Fitting a nanobody to a Streptomyces flavin reductase

How does a binder hold a surface that mixes charge, hydrocarbon and exposed backbone? This site on a Streptomyces flavin reductase has all three: a helix carries arginines and a glutamate, while nearby loops and a strand offer nonpolar side chains and peptide groups. Covering the nonpolar parts is generally favorable, but each polar group taken out of water needs a new partner.

The target sequence is: MTVHATAAEPVTASLLRTTARCLPTGVTVVTSGLGPHVHGMTVNSFTTLSLEPPLVSFGVRHDARIRGLVERTGGFVVNVLAAEQTGLARWFANRNRPLGAESFTEVRTEGEPVTGGVRIAGTVGYFVCRAVRFIELGDHMLVVGLVQECGARENVPQLLFVNGELNAAPARPAERPRVEEQ

The starting nanobody is: QVQLVETGGGLVQPGGSLRLSCAASGFTFSNYVMGWARQVPGKGLEWVSYINVLDRAFYQSSVKGRFTISRDNAKSTVYLQMNSLKPEDTAVYYCARNLYGVDDDDDDFYVDYWGQGTQVTVSS

Backbone model:
Amino acid sequence: MTVHATAAEPVTASLLRTTARCLPTGVTVVTSGLGPHVHGMTVNSFTTLSLEPPLVSFGVRHDARIRGLVERTGGFVVNVLAAEQTGLARWFANRNRPLGAESFTEVRTEGEPVTGGVRIAGTVGYFVCRAVRFIELGDHMLVVGLVQECGARENVPQLLFVNGELNAAPARPAERPRVEEQ
Amino acid sequence: QVQLVETGGGLVQPGGSLRLSCAASGFTFSNYVMGWARQVPGKGLEWVSYINVLDRAFYQSSVKGRFTISRDNAKSTVYLQMNSLKPEDTAVYYCARNLYGVDDDDDDFYVDYWGQGTQVTVSS
């Protein structure tokens, strides 16, 4: 009896997407644009790339409105969503949401950086960025940002995307026991 | 105080060239999209060109290939080189802070501060 590996099926977009859901990600809203033309989009591809210089990135489809605004203004904000902000994550992923500042009518903000976008209130953290590189990668564009300002809030549970679902990050223990670590 | 001071306008023959300059003060110049708009006689304001915080330039279709925008962040100055000028380019040209076009199919644009303007006249 001969054991052999079966031939792999071609990788489809559906298979890739389904497989990628095994990897937990944070959930962000990337904002850009100035004044009445501000726009936000839910993104789960945010990552840090470099500490010096301080670089971050996110991927976006070529036809996403946020890409055009980031290119035209040169700036964006990454808003790291808290577990309680599931509604915002769904709202900024909704293709039928109003355009421009109307999509922020029920969104509390706590800053409007001069380079564009908004800081959303109640988030776990934020990154105010200049877009310094745009790298075409297949059907997506990787946007690289140079961080101008960033901050985080302690003890705010993050929103996670895992197994195709939005979930709260596990609560941290209130206090770490005093034990010798190996 | 924010100030935008345009220079370089004047009278030029068709096919000629002019270079406009806009000296900026009262703000951190490198953080702002800078641009030019114009008021053509008998018509409304239209955007001409803008250059973003990454030095990427954008042009209205009617001027693409003839006009070149640039910025010098060390001098807090934005420039518009206008070549192959046509009588249709006759207008008052305004320097503008945070000028950008909203959409490819939309004549609307945003500006948060205007200069005083400089006259460009293209005539025989």

Every structure and outcome here reflects how a computational model sees the interface, and none comes from an experiment. Residues are numbered sequentially along each chain, without an antibody numbering scheme.

At the start, the binder's first recognition loop, CDR1, meets target Val114 and Arg130. CDR2 lies along target Glu71 to Gly74, where the helix ends, and CDR3 reaches target Leu34, Pro36, His37 and Arg72. Each variant is made from the running best and compared with it.

1. What happens when p.Leu54Ala shortens a side chain in CDR2? The predicted effect is positive, and this variant becomes the running best. The leucine rests against target Gly74 and Ala131, whereas alanine only grazes Ala131. Binder Asn52 now reaches target Gly74, binder Arg56 meets target Glu71, and binder Tyr110 takes over from Tyr100 against target His37, although binder Ser30 loses its hydrogen bond to target Arg130. Less bulk may let the neighboring residues settle more comfortably.

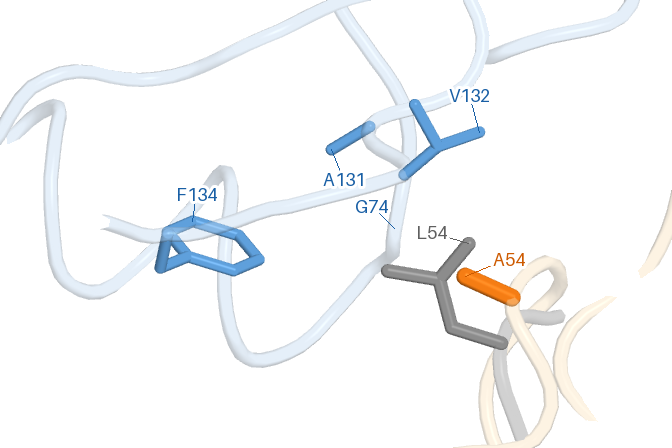
The p.Leu54Ala replacement, with the old side chain in gray, the new one in orange, and target Gly74, Ala131, Val132 and Phe134 in blue. Only one of the repeated predictions is pictured each time, with dashes for its possible hydrogen bonds; the text follows the consensus of the predictions, so the two can differ.

2. Does removing a CDR3 charge with p.Asp104Gln matter? The predicted effect is about neutral, so the running best stays. Aspartate forms a salt bridge with target Arg72, which glutamine hardly reaches, and binder Arg56 also leaves target Glu71. The bridge appears dispensable, perhaps because water competes well for both charges.

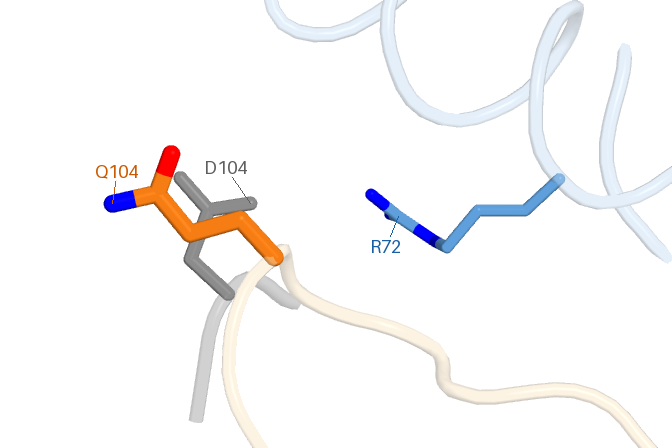
The p.Asp104Gln replacement beside target Arg72.

3. How does CDR2 respond to two tryptophans, p.Tyr50Trp + p.Val53Trp? The predicted effect is strongly negative, and the pair is dropped. In the running best, binder Tyr50 lies against target Arg72, while binder Val53 touches target Gly74 and hydrogen bonds through its backbone to target Thr73 and Arg130. The variant cannot be placed reliably on the target. Crowding is plausible, but neither replacement can be blamed individually.

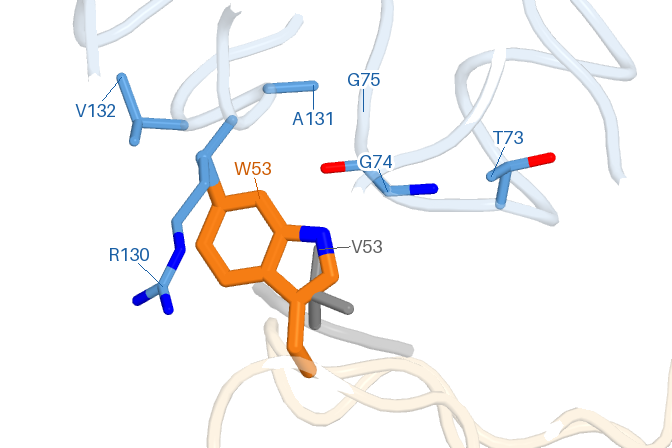
The p.Val53Trp replacement among target Thr73, Gly74, Arg130 and Ala131.

4. What if p.Tyr50Arg alone puts a basic side chain into CDR2? This has a large negative effect on the prediction and is not kept. Tyrosine offers target Arg72 a neutral aromatic surface, whereas arginine would bring a like charge next to it. Repulsion is a reasonable inference, though there is no dependable model of the new complex to inspect.

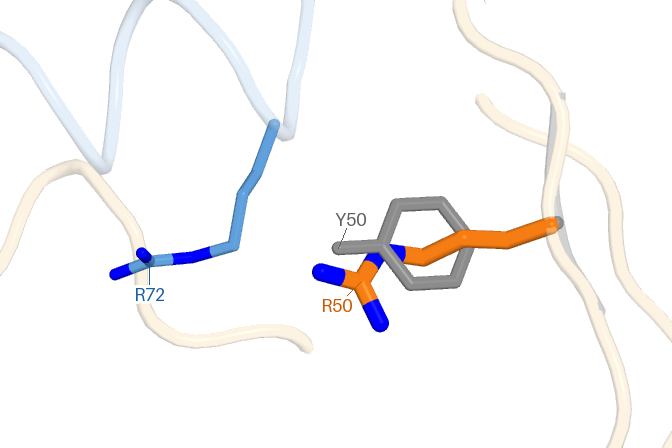
The p.Tyr50Arg replacement, laid onto the earlier design's pose beside target Arg72.

5. What comes of p.Phe58His + p.Tyr100Ser, which put smaller polar residues in CDR2 and CDR3? The computed effect is sharply negative, leaving the running best in place. Binder Phe58 covers target Glu71 and Arg72, and binder Tyr100 touches target Thr73 while hydrogen bonding to the backbone of target Leu34. With both replaced, no convincing arrangement emerges. Lost aromatic surface at either position could be responsible.

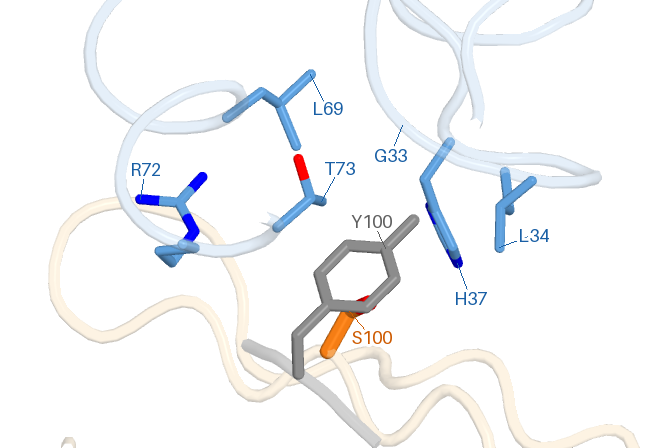
The p.Tyr100Ser replacement, overlaid on the earlier pose near target Leu34, His37, Leu69 and Thr73.

6. How does p.Val102Gln, a longer and more polar CDR3 side chain, fare? Its predicted effect is negative, and valine stays. Glutamine preserves valine's contact with target His37 and its backbone bond to target Arg72, and even adds a hydrogen bond to that histidine. Packing shifts nearby, however, and binder Tyr100 gains contacts while losing its bond to the backbone of target Leu34. The new hydrogen bond may not repay the one that is lost.

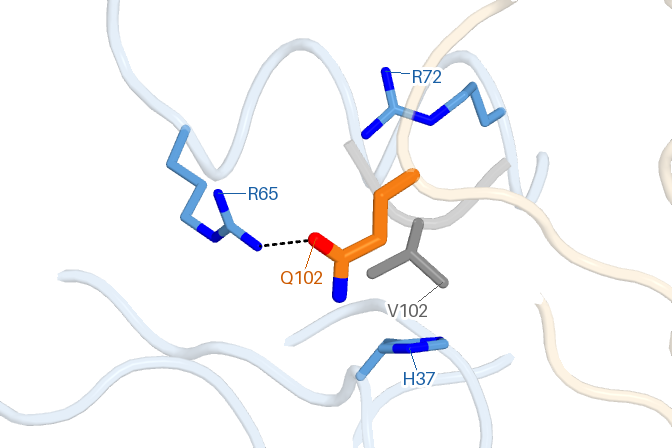
The p.Val102Gln replacement with target His37, Arg65 and Arg72.

7. What does p.Gly101Pro do by exchanging a flexible CDR3 residue for a constrained one? The effect is predicted to be positive, and proline joins the running best. The backbone hydrogen bond to target Arg72 survives, and the ring now presses against that arginine, where glycine has no side chain to offer. The added contact is a likely source of the gain.

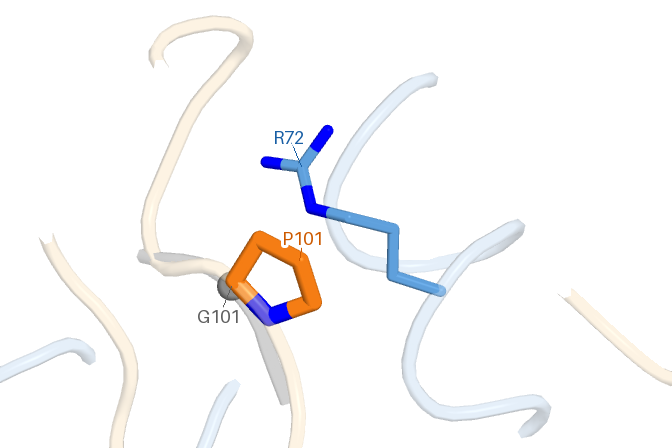
The p.Gly101Pro replacement next to target Arg72.

8. Can arginine stand in for a CDR2 aromatic ring, as in p.Phe58Arg? The predicted effect is strongly negative, so phenylalanine remains. In the current running best, the ring only brushes target Glu71 and Arg72, yet the variant has no trustworthy placement. Such light contacts do not explain so large a change, although a positive charge near target Arg72 may contribute.

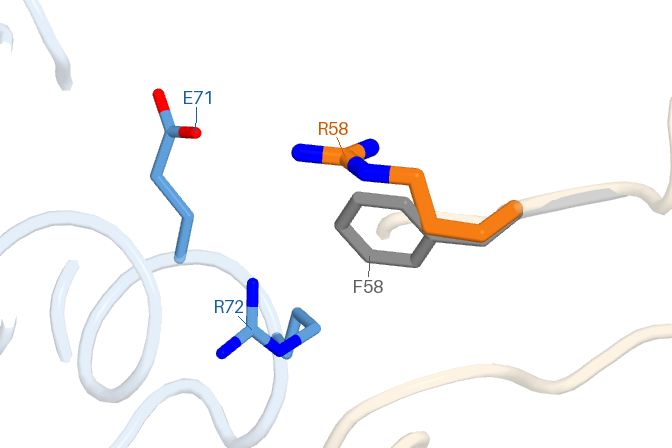
The p.Phe58Arg replacement, set on the earlier pose by target Glu71 and Arg72.

9. Is one ring as good as another in CDR3, with p.Tyr100His? The model predicts a large negative effect, and the variant is set aside. Tyrosine touches target Leu34, Leu69, Arg72 and Thr73 and hydrogen bonds to the Leu34 backbone. Histidine keeps only the packing against Leu34 and Thr73. Its shorter side chain seems unable to span the target's loop and helix as fully.

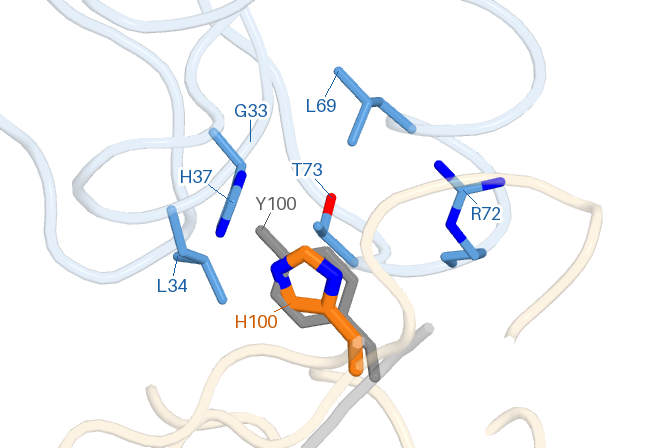
The p.Tyr100His replacement among target Leu34, Leu69, Arg72 and Thr73.

10. What follows from p.Val53Ile + p.Asp108Thr, adding a carbon in CDR2 and removing a charge in CDR3? Together they have a positive predicted effect, and both are carried forward. Isoleucine repeats valine's packing against target Gly74, Thr115 and Arg130, along with its backbone bonds to target Thr73 and Arg130. Binder position 108 has no lasting contact with the target in either form. The contacts therefore do not explain the gain or show which replacement supplies it.

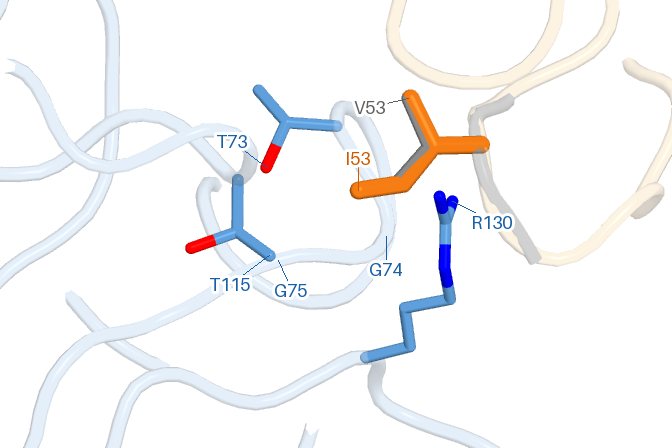
The p.Val53Ile replacement with target Thr73, Gly74, Thr115 and Arg130.

11. Could an amide do the work of the CDR3 tyrosine, through p.Tyr100Asn? The predicted effect is heavily negative, and the running best is unchanged. Asparagine still touches target Leu34 but gives up the bond to its backbone and the contacts with target Leu69 and Thr73. Binder Ile53 also loses its backbone bond to target Thr73, as do binder Pro101 and Val102 to target Arg72. This suggests that tyrosine helps position both loops.

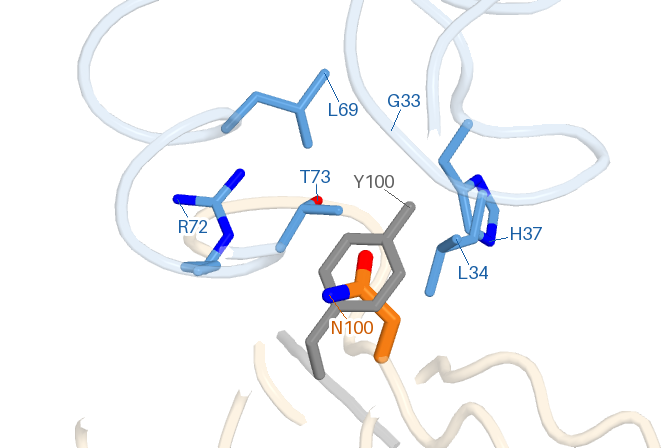
The p.Tyr100Asn replacement near target Leu34, Leu69, Arg72 and Thr73.

12. What changes when p.Pro101Glu puts a flexible acid in CDR3? The predicted effect is essentially neutral, and proline is retained. Glutamate lies against target Arg72 and keeps the backbone hydrogen bond, just as proline does. Since such different residues perform alike, the advantage over glycine probably owes more to side-chain contact than to rigidity.

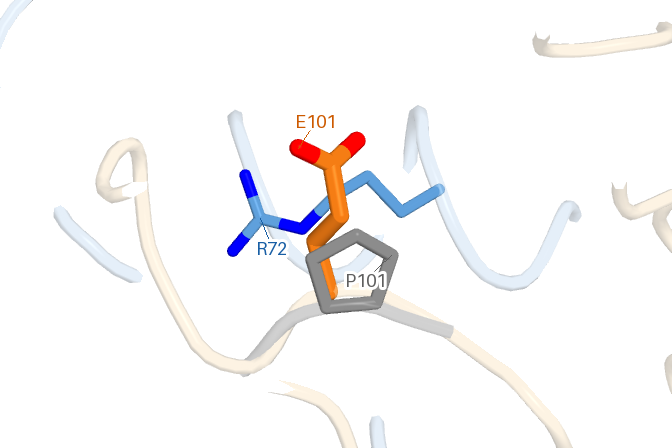
The p.Pro101Glu replacement alongside target Arg72.

13. Are two small polar residues interchangeable in CDR2, as with p.Asn52Thr? The computed effect is strongly negative, so asparagine stays. It hydrogen bonds to the backbone of target Glu71 and sits against target Thr73 and Gly74, while the threonine variant yields no credible complex. Threonine is shorter and branches near the backbone, so it may be unable to reproduce that geometry.

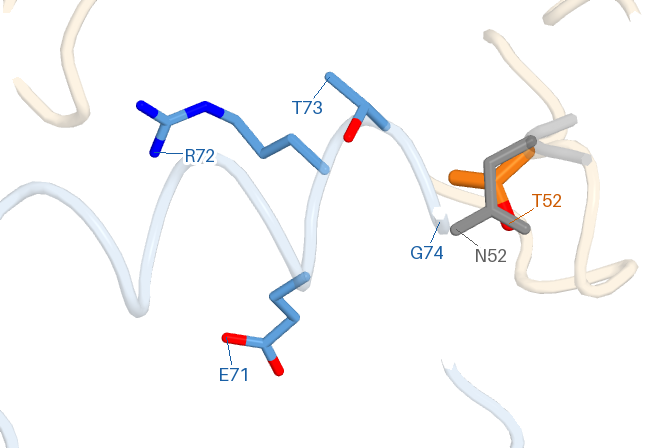
The p.Asn52Thr replacement with target Glu71, Arg72, Thr73 and Gly74.

14. What about adding opposite charges to CDR2 and CDR3 with p.Tyr50Lys + p.Asn98Asp? A large negative effect is predicted, and neither is kept. Binder Tyr50 contacts target Arg72 and binder Asn98 contacts target Leu34, but the variant's position on the target is uncertain. Lysine would face a like charge and aspartate a nonpolar side chain. Either could be costly, and this variant does not separate them.

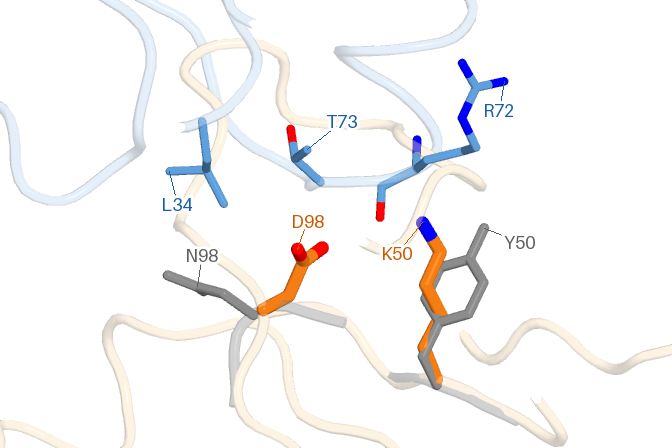
The p.Tyr50Lys + p.Asn98Asp replacements, laid onto the earlier pose with target Leu34, Arg72 and Thr73.

15. How does an aromatic side chain suit CDR2 in p.Ile53Tyr? The predicted effect is negative, and isoleucine keeps its place. Tyrosine retains the packing against target Gly74, Thr115 and Arg130 and the backbone bond to target Thr73. However, target Arg130 loses its hydrogen bonds to binder positions 30, 31 and 53, while picking up a contact with binder Ala54. The larger ring probably disturbs how that arginine meets the two loops.

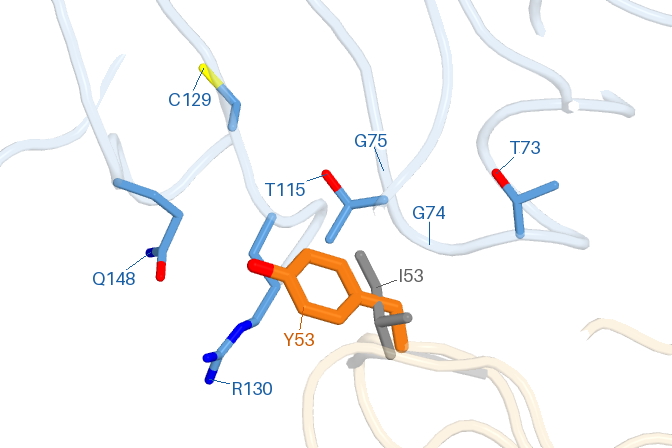
The p.Ile53Tyr replacement among target Thr73, Gly74, Thr115 and Arg130.

16. What happens when p.Tyr50Glu places an acid in CDR2? The effect on the prediction is negative, so the running best stands. Glutamate touches target Arg72, as tyrosine does, and adds a salt bridge. Yet that arginine loses its backbone partners in binder Pro101 and Val102 and its bridge to binder Asp104. New hydrogen bonds form to target Thr115 and the Arg72 backbone, but apparently do not compensate. The acid may be competing with CDR3 for the same side chain.

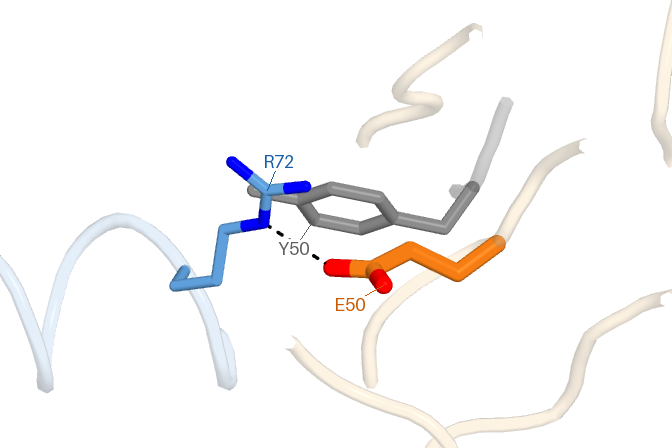
The p.Tyr50Glu replacement facing target Arg72.

17. How do threonines in CDR2 and CDR3, p.Ile53Thr + p.Tyr110Thr, compare? Their predicted effect is strongly negative, and both are discarded. Binder Ile53 fits against target Gly74, Thr115 and Arg130, and binder Tyr110 covers target Leu34, Pro36 and His37. The model finds no reliable way to seat the variant. Smaller, polar side chains may leave these patches poorly covered, but the share of each is unknown.

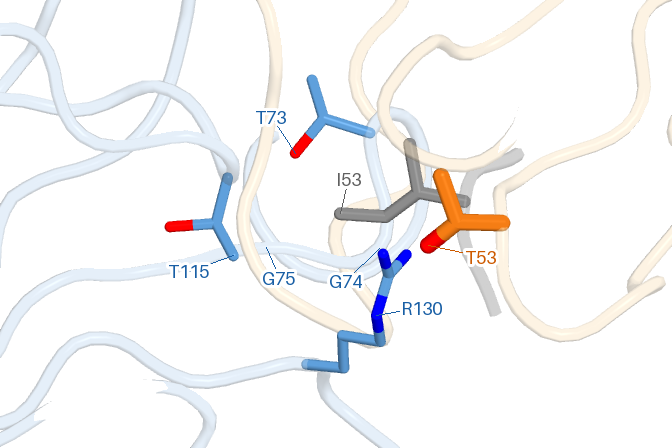
The p.Ile53Thr replacement, overlaid on the earlier pose near target Gly74, Thr115 and Arg130.

18. Does p.Tyr50Arg behave differently now that the running best carries further replacements? Again the predicted effect is strongly negative, and tyrosine is retained. A complex with the tyrosine against target Arg72 gives way to one the model cannot define with confidence. The same result in two backgrounds is consistent with a local conflict between positive charges.

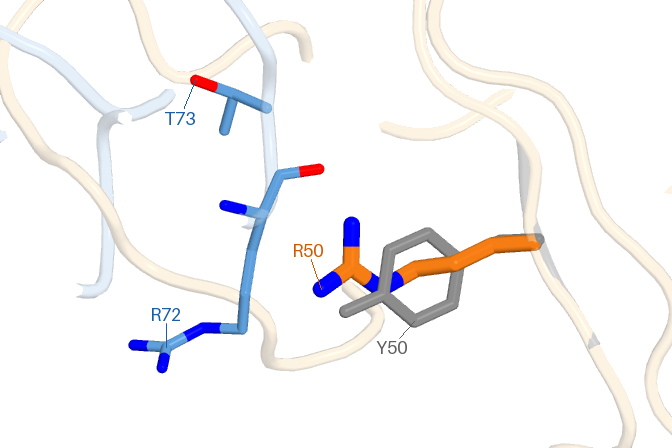
The p.Tyr50Arg replacement, placed on the earlier pose with target Arg72 and Thr73.

The best design overall is variant 10, which carries p.Val53Ile + p.Leu54Ala + p.Gly101Pro + p.Asp108Thr. Relative to the start, the combined predicted effect is strongly positive, and the interface is modelled with moderate confidence.

Its sequence is: QVQLVETGGGLVQPGGSLRLSCAASGFTFSNYVMGWARQVPGKGLEWVSYINIADRAFYQSSVKGRFTISRDNAKSTVYLQMNSLKPEDTAVYYCARNLYPVDDDDDTFYVDYWGQGTQVTVSS

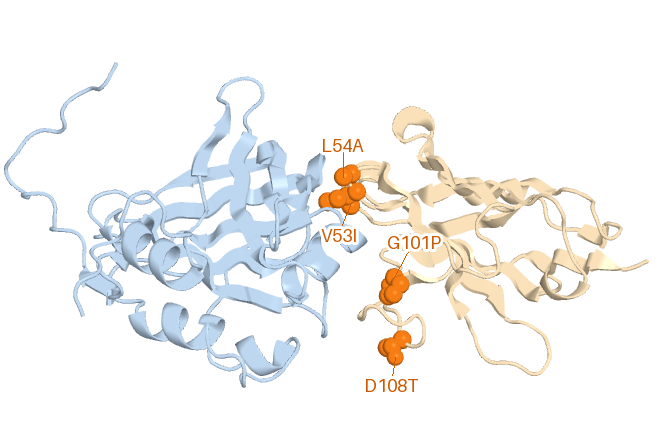
The whole final complex, with the target in pale blue, the binder in pale orange and the side chains that differ from the start as orange spheres.

So what does this target want from a binder? The predictions favor surrounding target Arg72 with neutral surface and backbone hydrogen bonds: aromatic rings at binder positions 50 and 58, a side chain such as proline or glutamate at 101, and valine at 102. They favor binder Tyr100 to link the target's Leu34 loop to its helix, and binder Asn52 to meet the backbone of target Glu71. Near target Gly74 and Arg130, they prefer a medium, branched nonpolar residue at binder position 53 beside a small one at 54. Binder Asn98 and Tyr110 also cover the Leu34 loop, though neither is tested alone.

The predictions argue against arginine at binder positions 50 and 58, smaller polar residues at 100, threonine at 52 and a bulky ring at 53. They also discourage adding a salt bridge or hydrogen bond at the expense of existing backbone bonds, as glutamate at binder position 50 and glutamine at 102 do.